Researcher: How does a small helical protein grip a site where greasy strand residues lie among acidic side chains and polar loops? It has to cover the hydrophobic surface without leaving polar groups short of partners. The target is an IPExxxVDY family protein from an unclassified Bacteroides, possibly a single domain of it, and the minibinder has 76 residues.

The target sequence is: MILYLLTMPKKVHKLTEKEDYRFRLAGISSAENDYRLSWSLNQILGINLVRMDNLEIYHKRLDDKQTFSQFEYFDEETLLQYRLISNRSVNGYLLEEMTNLDYLLQISGDMDEGWLESLLEKINSIDGVILAFLIDPTTLKSRKKLLQ

The starting binder is: MSRRAREFLAAAIRIFEESDDPAEALARIREMRRRLRAGADGFREARGAYAPGGPAMLDYVLRVLERKLEKKIRRQ

Computed backbone of the complex, before any changes:
Amino acid sequence: MILYLLTMPKKVHKLTEKEDYRFRLAGISSAENDYRLSWSLNQILGINLVRMDNLEIYHKRLDDKQTFSQFEYFDEETLLQYRLISNRSVNGYLLEEMTNLDYLLQISGDMDEGWLESLLEKINSIDGVILAFLIDPTTLKSRKKLLQ
Amino acid sequence: MSRRAREFLAAAIRIFEESDDPAEALARIREMRRRLRAGADGFREARGAYAPGGPAMLDYVLRVLERKLEKKIRRQ
């Protein structure tokens, strides 16, 4: 039956594969509060994360906003954007499939794998960090929350 | 990263966070690492040595936790 093929919906606008891979994402497990962790990251990485307005995400099932603290820094020498985001709010999680993570470190820009491995080694050397590891954002249903 | 890899990581983190005895936690992490390296968990090689959720990355994560636990033991 060819008729329903002719009535298929127009191409749905989706994020391109290039946009899905424009940032790298690390999950961080740490009992430290966000200001303490941001300070530790600033020291070990030589950056200057600064507190920004909270990330606000509407959650349909809760019919309410979820808010997550965030810190940002843009490095003008490397053109890398750093974003530290709490994975927890008072009413839920940013990445609901990974509730063991306390924070996410999102890095946008052009970086090589060796640099990223060195970055993870530095973060894992922080006493207040239990573990930091890479997350493939293409496997996350919630990845669009990170594109704001 | 696969659901199995996420569950593996979550289990390792739980051992680290919930143990009152760092030596016992270290023994459990070392056993996880031994099983992983022997292929008992069935993880397949992924592209790249440190591909997210591949056996090499999982081994790296366990090694990080081992070092942190060893440090805790020395501080006792």
């Amino acid at each position: 039956m060819i008729l329903y093929l002719l009535t298929m919906p127009k191409k749905v606008h989706k994020l391109t594969e290039k946009e899905d891979y424009r940032f790298r994402l690390a999950g961080i497990s740490s009992a430290e509060n966000d200001y303490r962790l941001s300070w530790s990251l600033n020291q070990i990485l030589g950056i200057n994360l600064v507190r920004m307005d909270n990330l606000e995400i509407y959650h349909k099932r809760l019919d309410d906003k979820q808010t997550f603290s965030q810190f940002e820094y843009f490095d003008e020498e490397t053109l890398l954007q750093y974003r530290l985001i709490s994975n927890r709010s008072v009413n839920g999680y940013l990445l609901e499939e990974m509730t063991n993570l306390d924070y996410l470190l999102q890095i946008s820009g052009d970086m090589d794998e060796g640099w990223l491995e060195s970055l993870l080694e530095k973060i894992n050397s922080i006493d207040g960090v239990i573990l930091a590891f890479l997350i493939d954002p293409t496997t996350l249903k919630s990845r669009k929350k990170l594109l704001q | 990263m696969s659901r199995r890899a996420r569950e593996f990581l979550a289990a390792a983190i739980r051992i680290f966070e919930e143990s009152d005895d760092p030596a016992e936690a270290l023994a459990r992490i070392r056993e996880m690492r031994r099983r992983l390296r022997a292929g008992a968990d069935g993880f397949r090689e992924a592209r790249g040595a440190y591909a997210p959720g591949g056996p090499a990355m999982l081994d790296y994560v366990l090694r990080v936790l081992e070092r942190k636990l060893e440090k805790k033991i020395r501080r006792q």

Modeller: Every structure and binding outcome here is predicted, and none is measured. At the start, the binder's first helix sets I13 against target L131, and F16 and E17 against target I130. Loop residue M57 lies on target F133. From the third helix, V61, V64 and L65 gather around target L131, while K68 hydrogen-bonds to the target backbone at N124 and V129.

Researcher: What do the binder mutations P52R and K71R do?

Modeller: Predicted binding is stronger, and this mutant becomes the best design so far. Loop residue 52, previously without a steady partner, now grazes target D136, while position 71 in the third helix trades a faint touch on target D127 for one on N124. Elsewhere, binder R6 settles against target E97 and hydrogen-bonds to its backbone. That may explain the gain, though neither mutation can be credited alone.

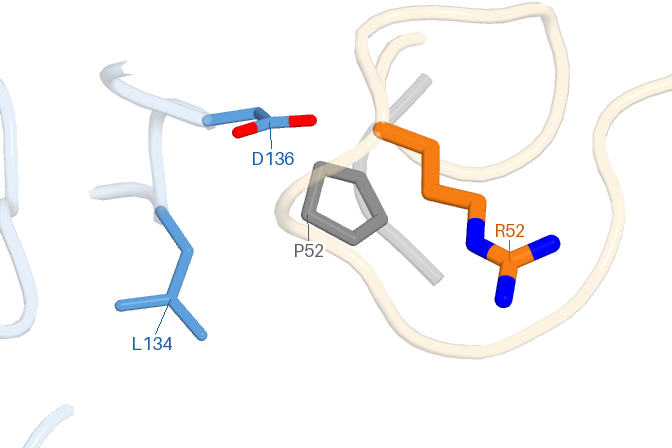
P52R is shown near target L134 and D136, with the old side chain gray, the new one orange and target residues blue. Only one of the repeated predictions is pictured each time, with dashes for its possible hydrogen bonds; the text follows the consensus of the predictions, so the two can differ.

Researcher: What about F16Y in the first helix?

Modeller: It is predicted to be neutral and is not kept. Either ring rests on target I130, so the added hydroxyl seems to offer nothing extra.

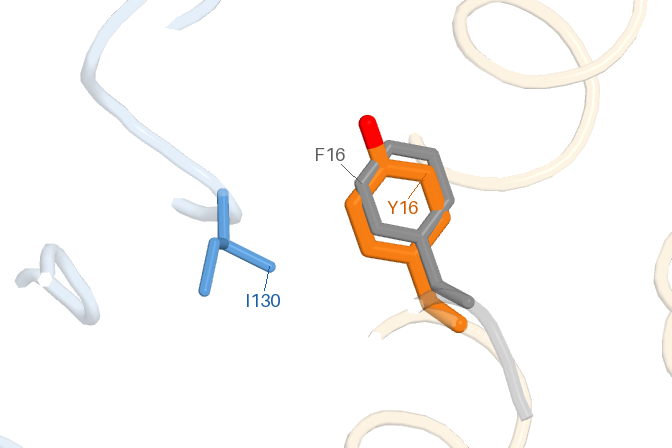
F16Y is shown beside target I130.

Researcher: How do L9F, A51W and V61L fare together?

Modeller: Predicted binding is far weaker. In the first helix, position 9 leaves target F133 for N100 and L131. The loop tryptophan lies against target L134 and D136, where alanine only brushed D136, and position 61 keeps its partners. The binder shifts, gaining a salt bridge from R67 to target E121 but losing R6's hold on target E97 and M1's on target M98. Three larger side chains may be too much for the earlier fit.

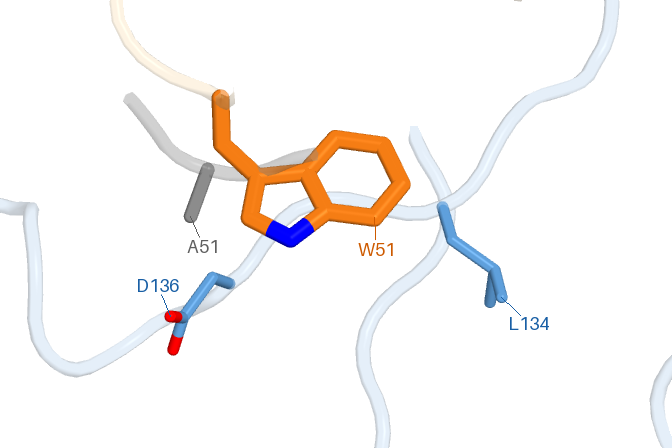
A51W is shown with target L134 and D136, the old binder overlaid on the new pose.

Researcher: And A10H, I13H and M57W?

Modeller: That combination is predicted to be strongly deleterious. Position 10 loses its faint contact with target N100, and H13 only skims target I130, where isoleucine covered L131. W57 still meets target F133, but the binder moves, and its M1 and R6 contacts vanish as others form. A polar histidine plausibly makes a poor cover for leucine, although that mutation is not isolated.

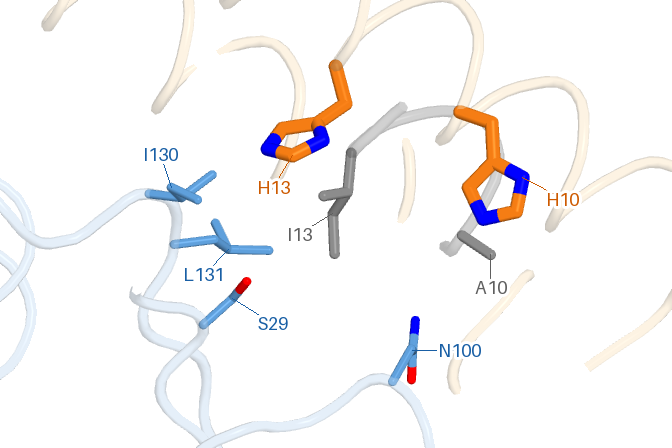
I13H and A10H are shown with target S29, N100, I130 and L131.

Researcher: What happens with E17Q, E31A and A56S?

Modeller: Predicted binding is about the same, so none is carried forward. Glutamine leans on target I130 as glutamate did. Position 31 in the second helix and loop position 56 have no steady partner before or after. Binder R6 loses some contact with target E97, at no evident cost.

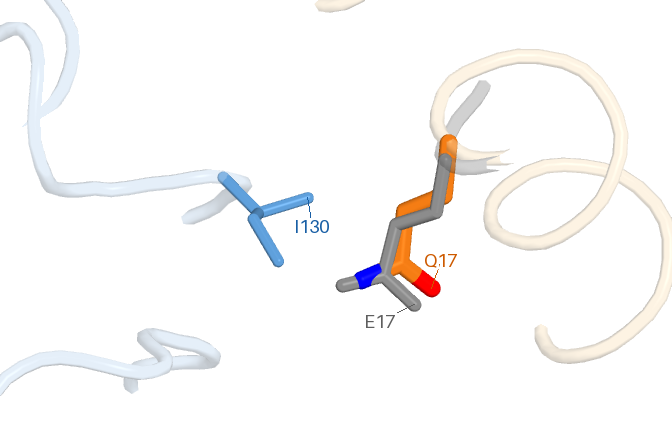
E17Q is shown next to target I130.

Researcher: Suppose the mutations are A10L, I13M and L65D.

Modeller: Predicted binding is much weaker, and the binder cannot be placed reliably. Beforehand, I13 covered target L131, while A10 and L65 lightly touched target N100 and I130, respectively. An aspartate near that greasy surface could disturb the interface or the binder's own fold, but there are no trustworthy new contacts to check.

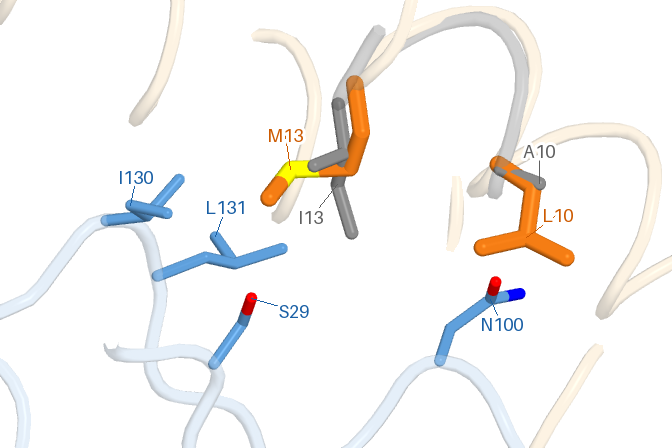
I13M and A10L are overlaid on the earlier pose, with target S29, N100, I130 and L131.

Researcher: What about just E17Q and A56S?

Modeller: The pair is predicted to be neutral, leaving the best design so far unchanged. Position 17 stays on target I130, and serine, like alanine, finds no lasting partner at 56.

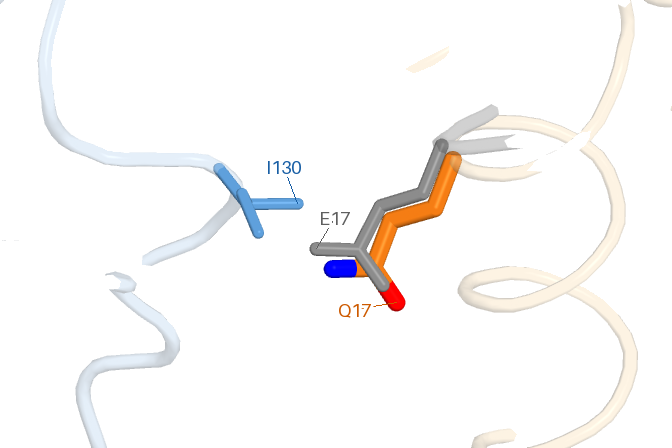
Target I130 is drawn alongside E17Q.

Researcher: How does the mutant with M1Y and K68W do?

Modeller: Its predicted binding is far weaker, with no dependable bound arrangement. The terminal M1 had rested on target M98, and K68 had lain along target I130 while bonding to the N124 and V129 backbone. Tryptophan cannot reproduce lysine's flexible reach to several carbonyls, which is a likely cause, though M1Y may contribute.

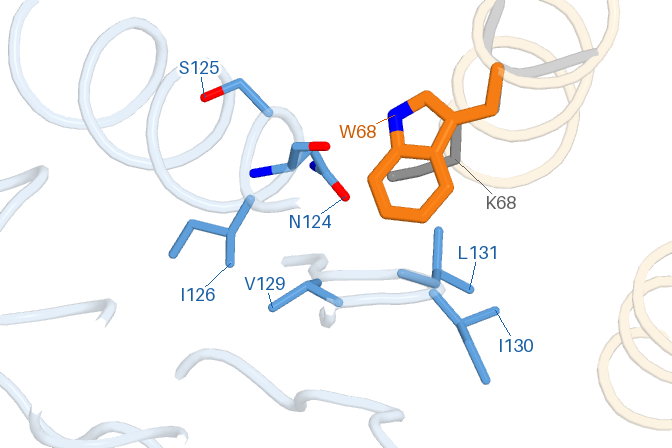
K68W is overlaid on the earlier pose, among target residues including N124, V129 and I130.

Researcher: What does I13L do on its own?

Modeller: It is predicted to be beneficial, and joins P52R and K71R in the best design so far. Leucine keeps the contact with target L131 and adds one with N100. The two side chains are isomers, so the gain probably comes from shape: branching farther from the backbone seems to fill this spot better, and also suits a helix.

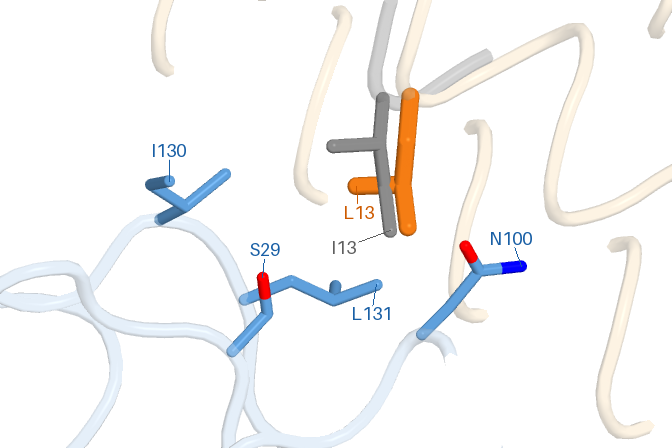
I13L is shown with target S29, N100, I130 and L131.

Researcher: And L13I combined with R47F and L58A?

Modeller: Predicted binding is weaker. The restored isoleucine only brushes target N100, L131 and their neighbors, where leucine sat snugly. Loop position 47 and third-helix position 58 have no steady target contact either way. Binder Y50 and M57 gain contacts, but R6 lets go of target E97 and M1 loses a backbone hydrogen bond to target T139. This fits a preference for leucine at 13, though the other mutations could act through the fold.

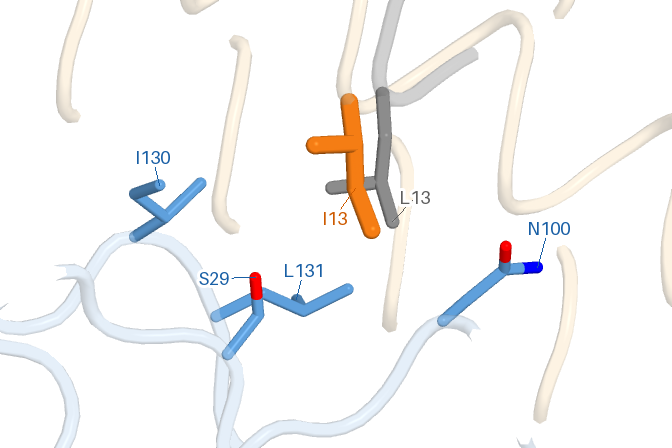
L13I is shown amid target S29, N100, I130 and L131.

Researcher: What comes of L13Y with R52I?

Modeller: Together they are predicted to be highly deleterious. Tyrosine lies on target I130 instead of N100 and L131, and position 52, by now without a steady partner, reaches target M98 as isoleucine. In the shifted complex, binder Y60 bonds to the backbone of target A132, but M1 and R6 lose their hydrogen bonds. The ring may be too large for leucine's place.

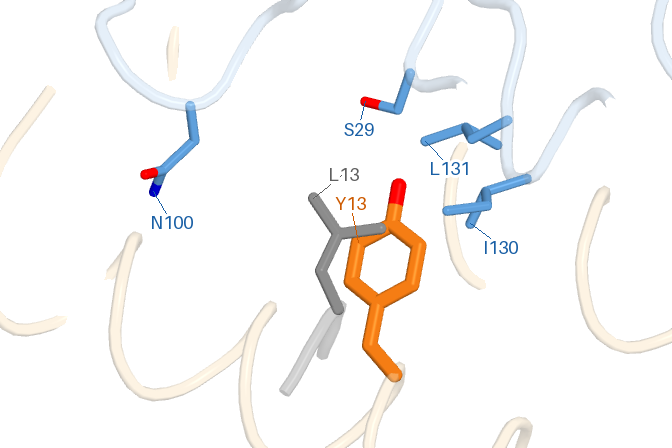
L13Y is shown with target S29, N100, I130 and L131.

Researcher: What about E17Q alone?

Modeller: Predicted binding is essentially unchanged, and glutamate stays. Both side chains contact target I130, suggesting that their shared carbon stem matters more than the charge.

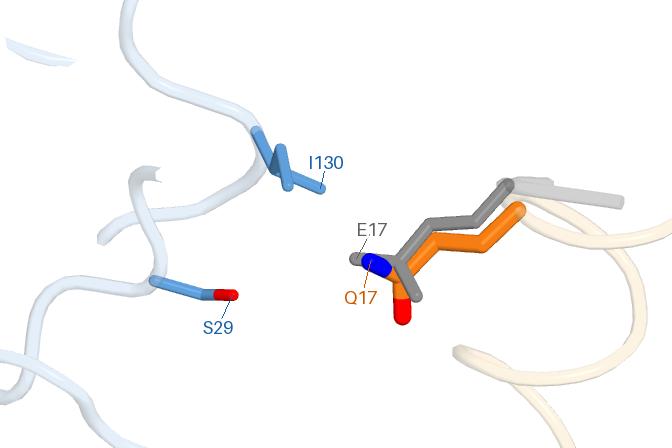
E17Q is shown near target S29 and I130.

Researcher: How do R52N and K68E turn out?

Modeller: Predicted binding is much weaker, and no reliable placement emerges. R52 had no steady contact to lose, whereas K68 donated hydrogen bonds to the backbone of target N124 and V129. Glutamate cannot donate them, and its charge would face carbonyl oxygens. Along with the tryptophan mutant, this points to the lysine, although neither changes it alone.

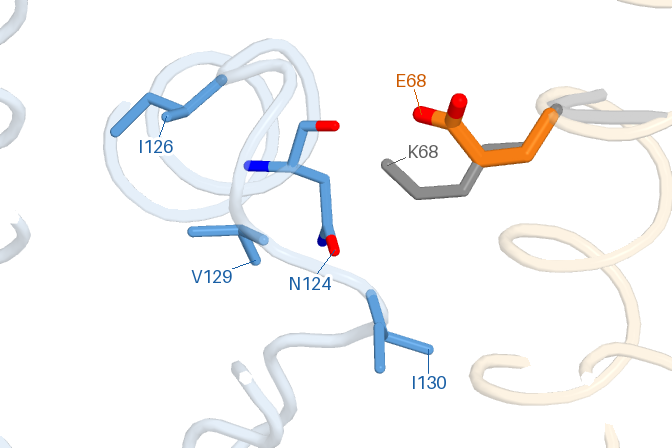
K68E is overlaid on the earlier pose, with target N124, I126, V129 and I130.

Researcher: Take L9M, R52L and V64E. What is the prediction?

Modeller: The set is predicted to be severely deleterious, leaving the binder's position uncertain. L9 had touched target F133, R52 was free, and V64 had nestled against target N124 and L131. Burying a carboxylate against that leucine would be costly, so V64E is the main suspect, without proof.

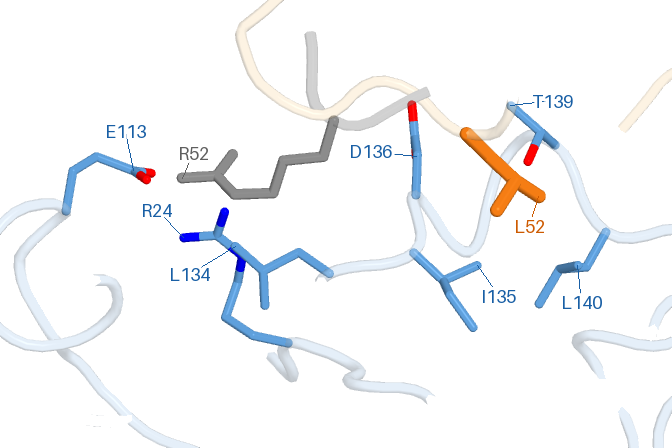
R52L is overlaid on the earlier pose, near target residues including R24, L134 and D136.

Researcher: And L9M, A10H and E17D, all in the first helix?

Modeller: Predicted binding is far weaker. Methionine keeps leucine's contact with target F133, and histidine hydrogen-bonds to target N100, which alanine hardly reached. The shorter aspartate nearly loses target I130, and binder M1 loses its backbone bond to target T139. These modest changes do not fully explain so large a drop, but a new hydrogen bond clearly does not guarantee a gain.

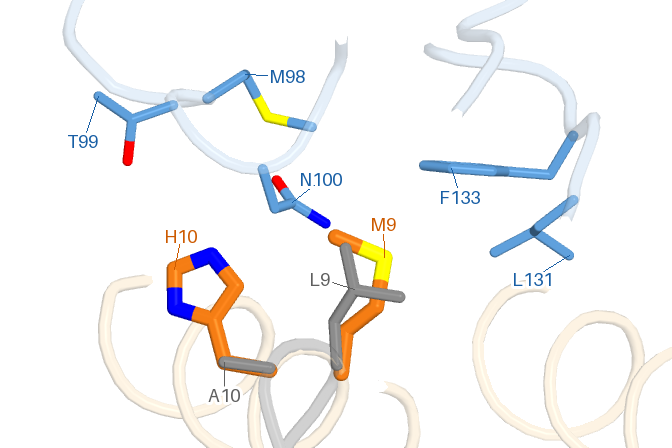
L9M and A10H are shown with target M98, T99, N100, L131 and F133.

Researcher: What do R52P, M57S and D59E do?

Modeller: Predicted binding is stronger, making this the best design so far. Serine gives up methionine's contact with target F133, and neither position 52 nor third-helix position 59 holds the target before or after. However, binder P55 now lies against target E117 and L120 and forms a backbone hydrogen bond with L134, while M1's backbone-to-backbone bond with target T139 is lost. The mutations probably let the loop settle differently, though their separate shares are unknown.

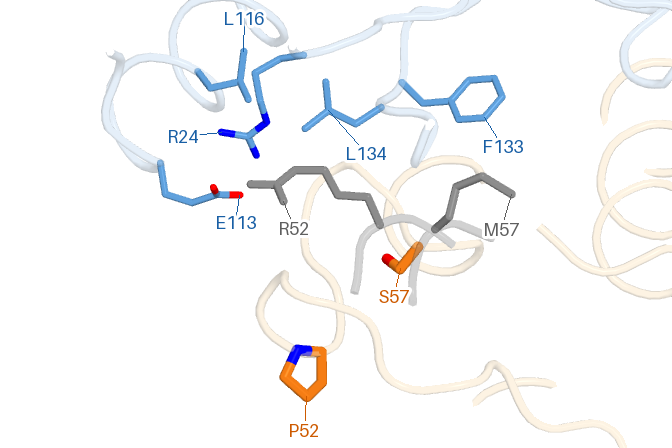
M57S and R52P are shown with target R24, E113, L116, F133 and L134.

Researcher: Which design is best overall?

Modeller: That last mutant, whose predicted binding is far stronger than the starting design's, with a confidently modelled interface. It carries I13L, M57S, D59E and K71R, and position 52 is proline again.

Its sequence is: MSRRAREFLAAALRIFEESDDPAEALARIREMRRRLRAGADGFREARGAYAPGGPASLEYVLRVLERKLERKIRRQ

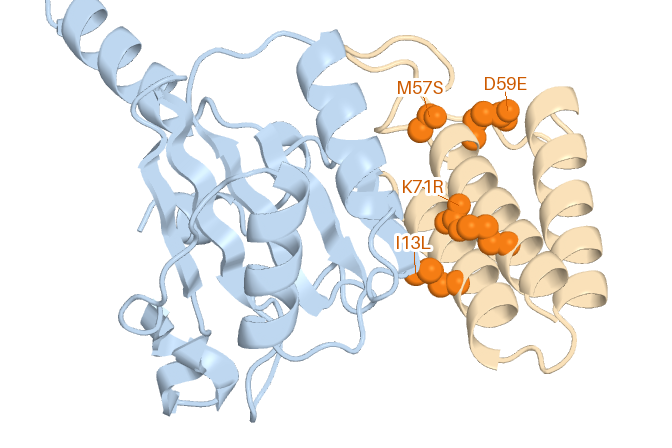
The whole final complex is shown with the target pale blue, the binder pale orange and side chains that differ from the start as orange spheres.

Researcher: So what does this target want from a binder?

Modeller: The predictions favor moderately sized aliphatic side chains over target L131 and F133, supplied by binder L9, L13, V61 and V64. Leucine at 13 is the one gain traced to a single mutation. Target I130 accepts phenylalanine or tyrosine at binder position 16, and glutamate or glutamine at 17.

Around that center, they favor hydrogen bonds to the target backbone, from binder K68 to N124 and V129, R6 to E97, and the P55 backbone to L134. In the final model, binder M1 also covers target M98, Y50 bonds to target R24, and Y60 to target E121 and N124. Binder R67 and R75 form salt bridges with target E121 and D127, respectively, though none of these rim contacts is tested alone.

The predictions disfavor mutants with acids at binder positions 64, 65 or 68, rings at 13 or 68, or several bulkier residues at once. Those warnings come from combined mutations, so the blame on any one position remains an inference.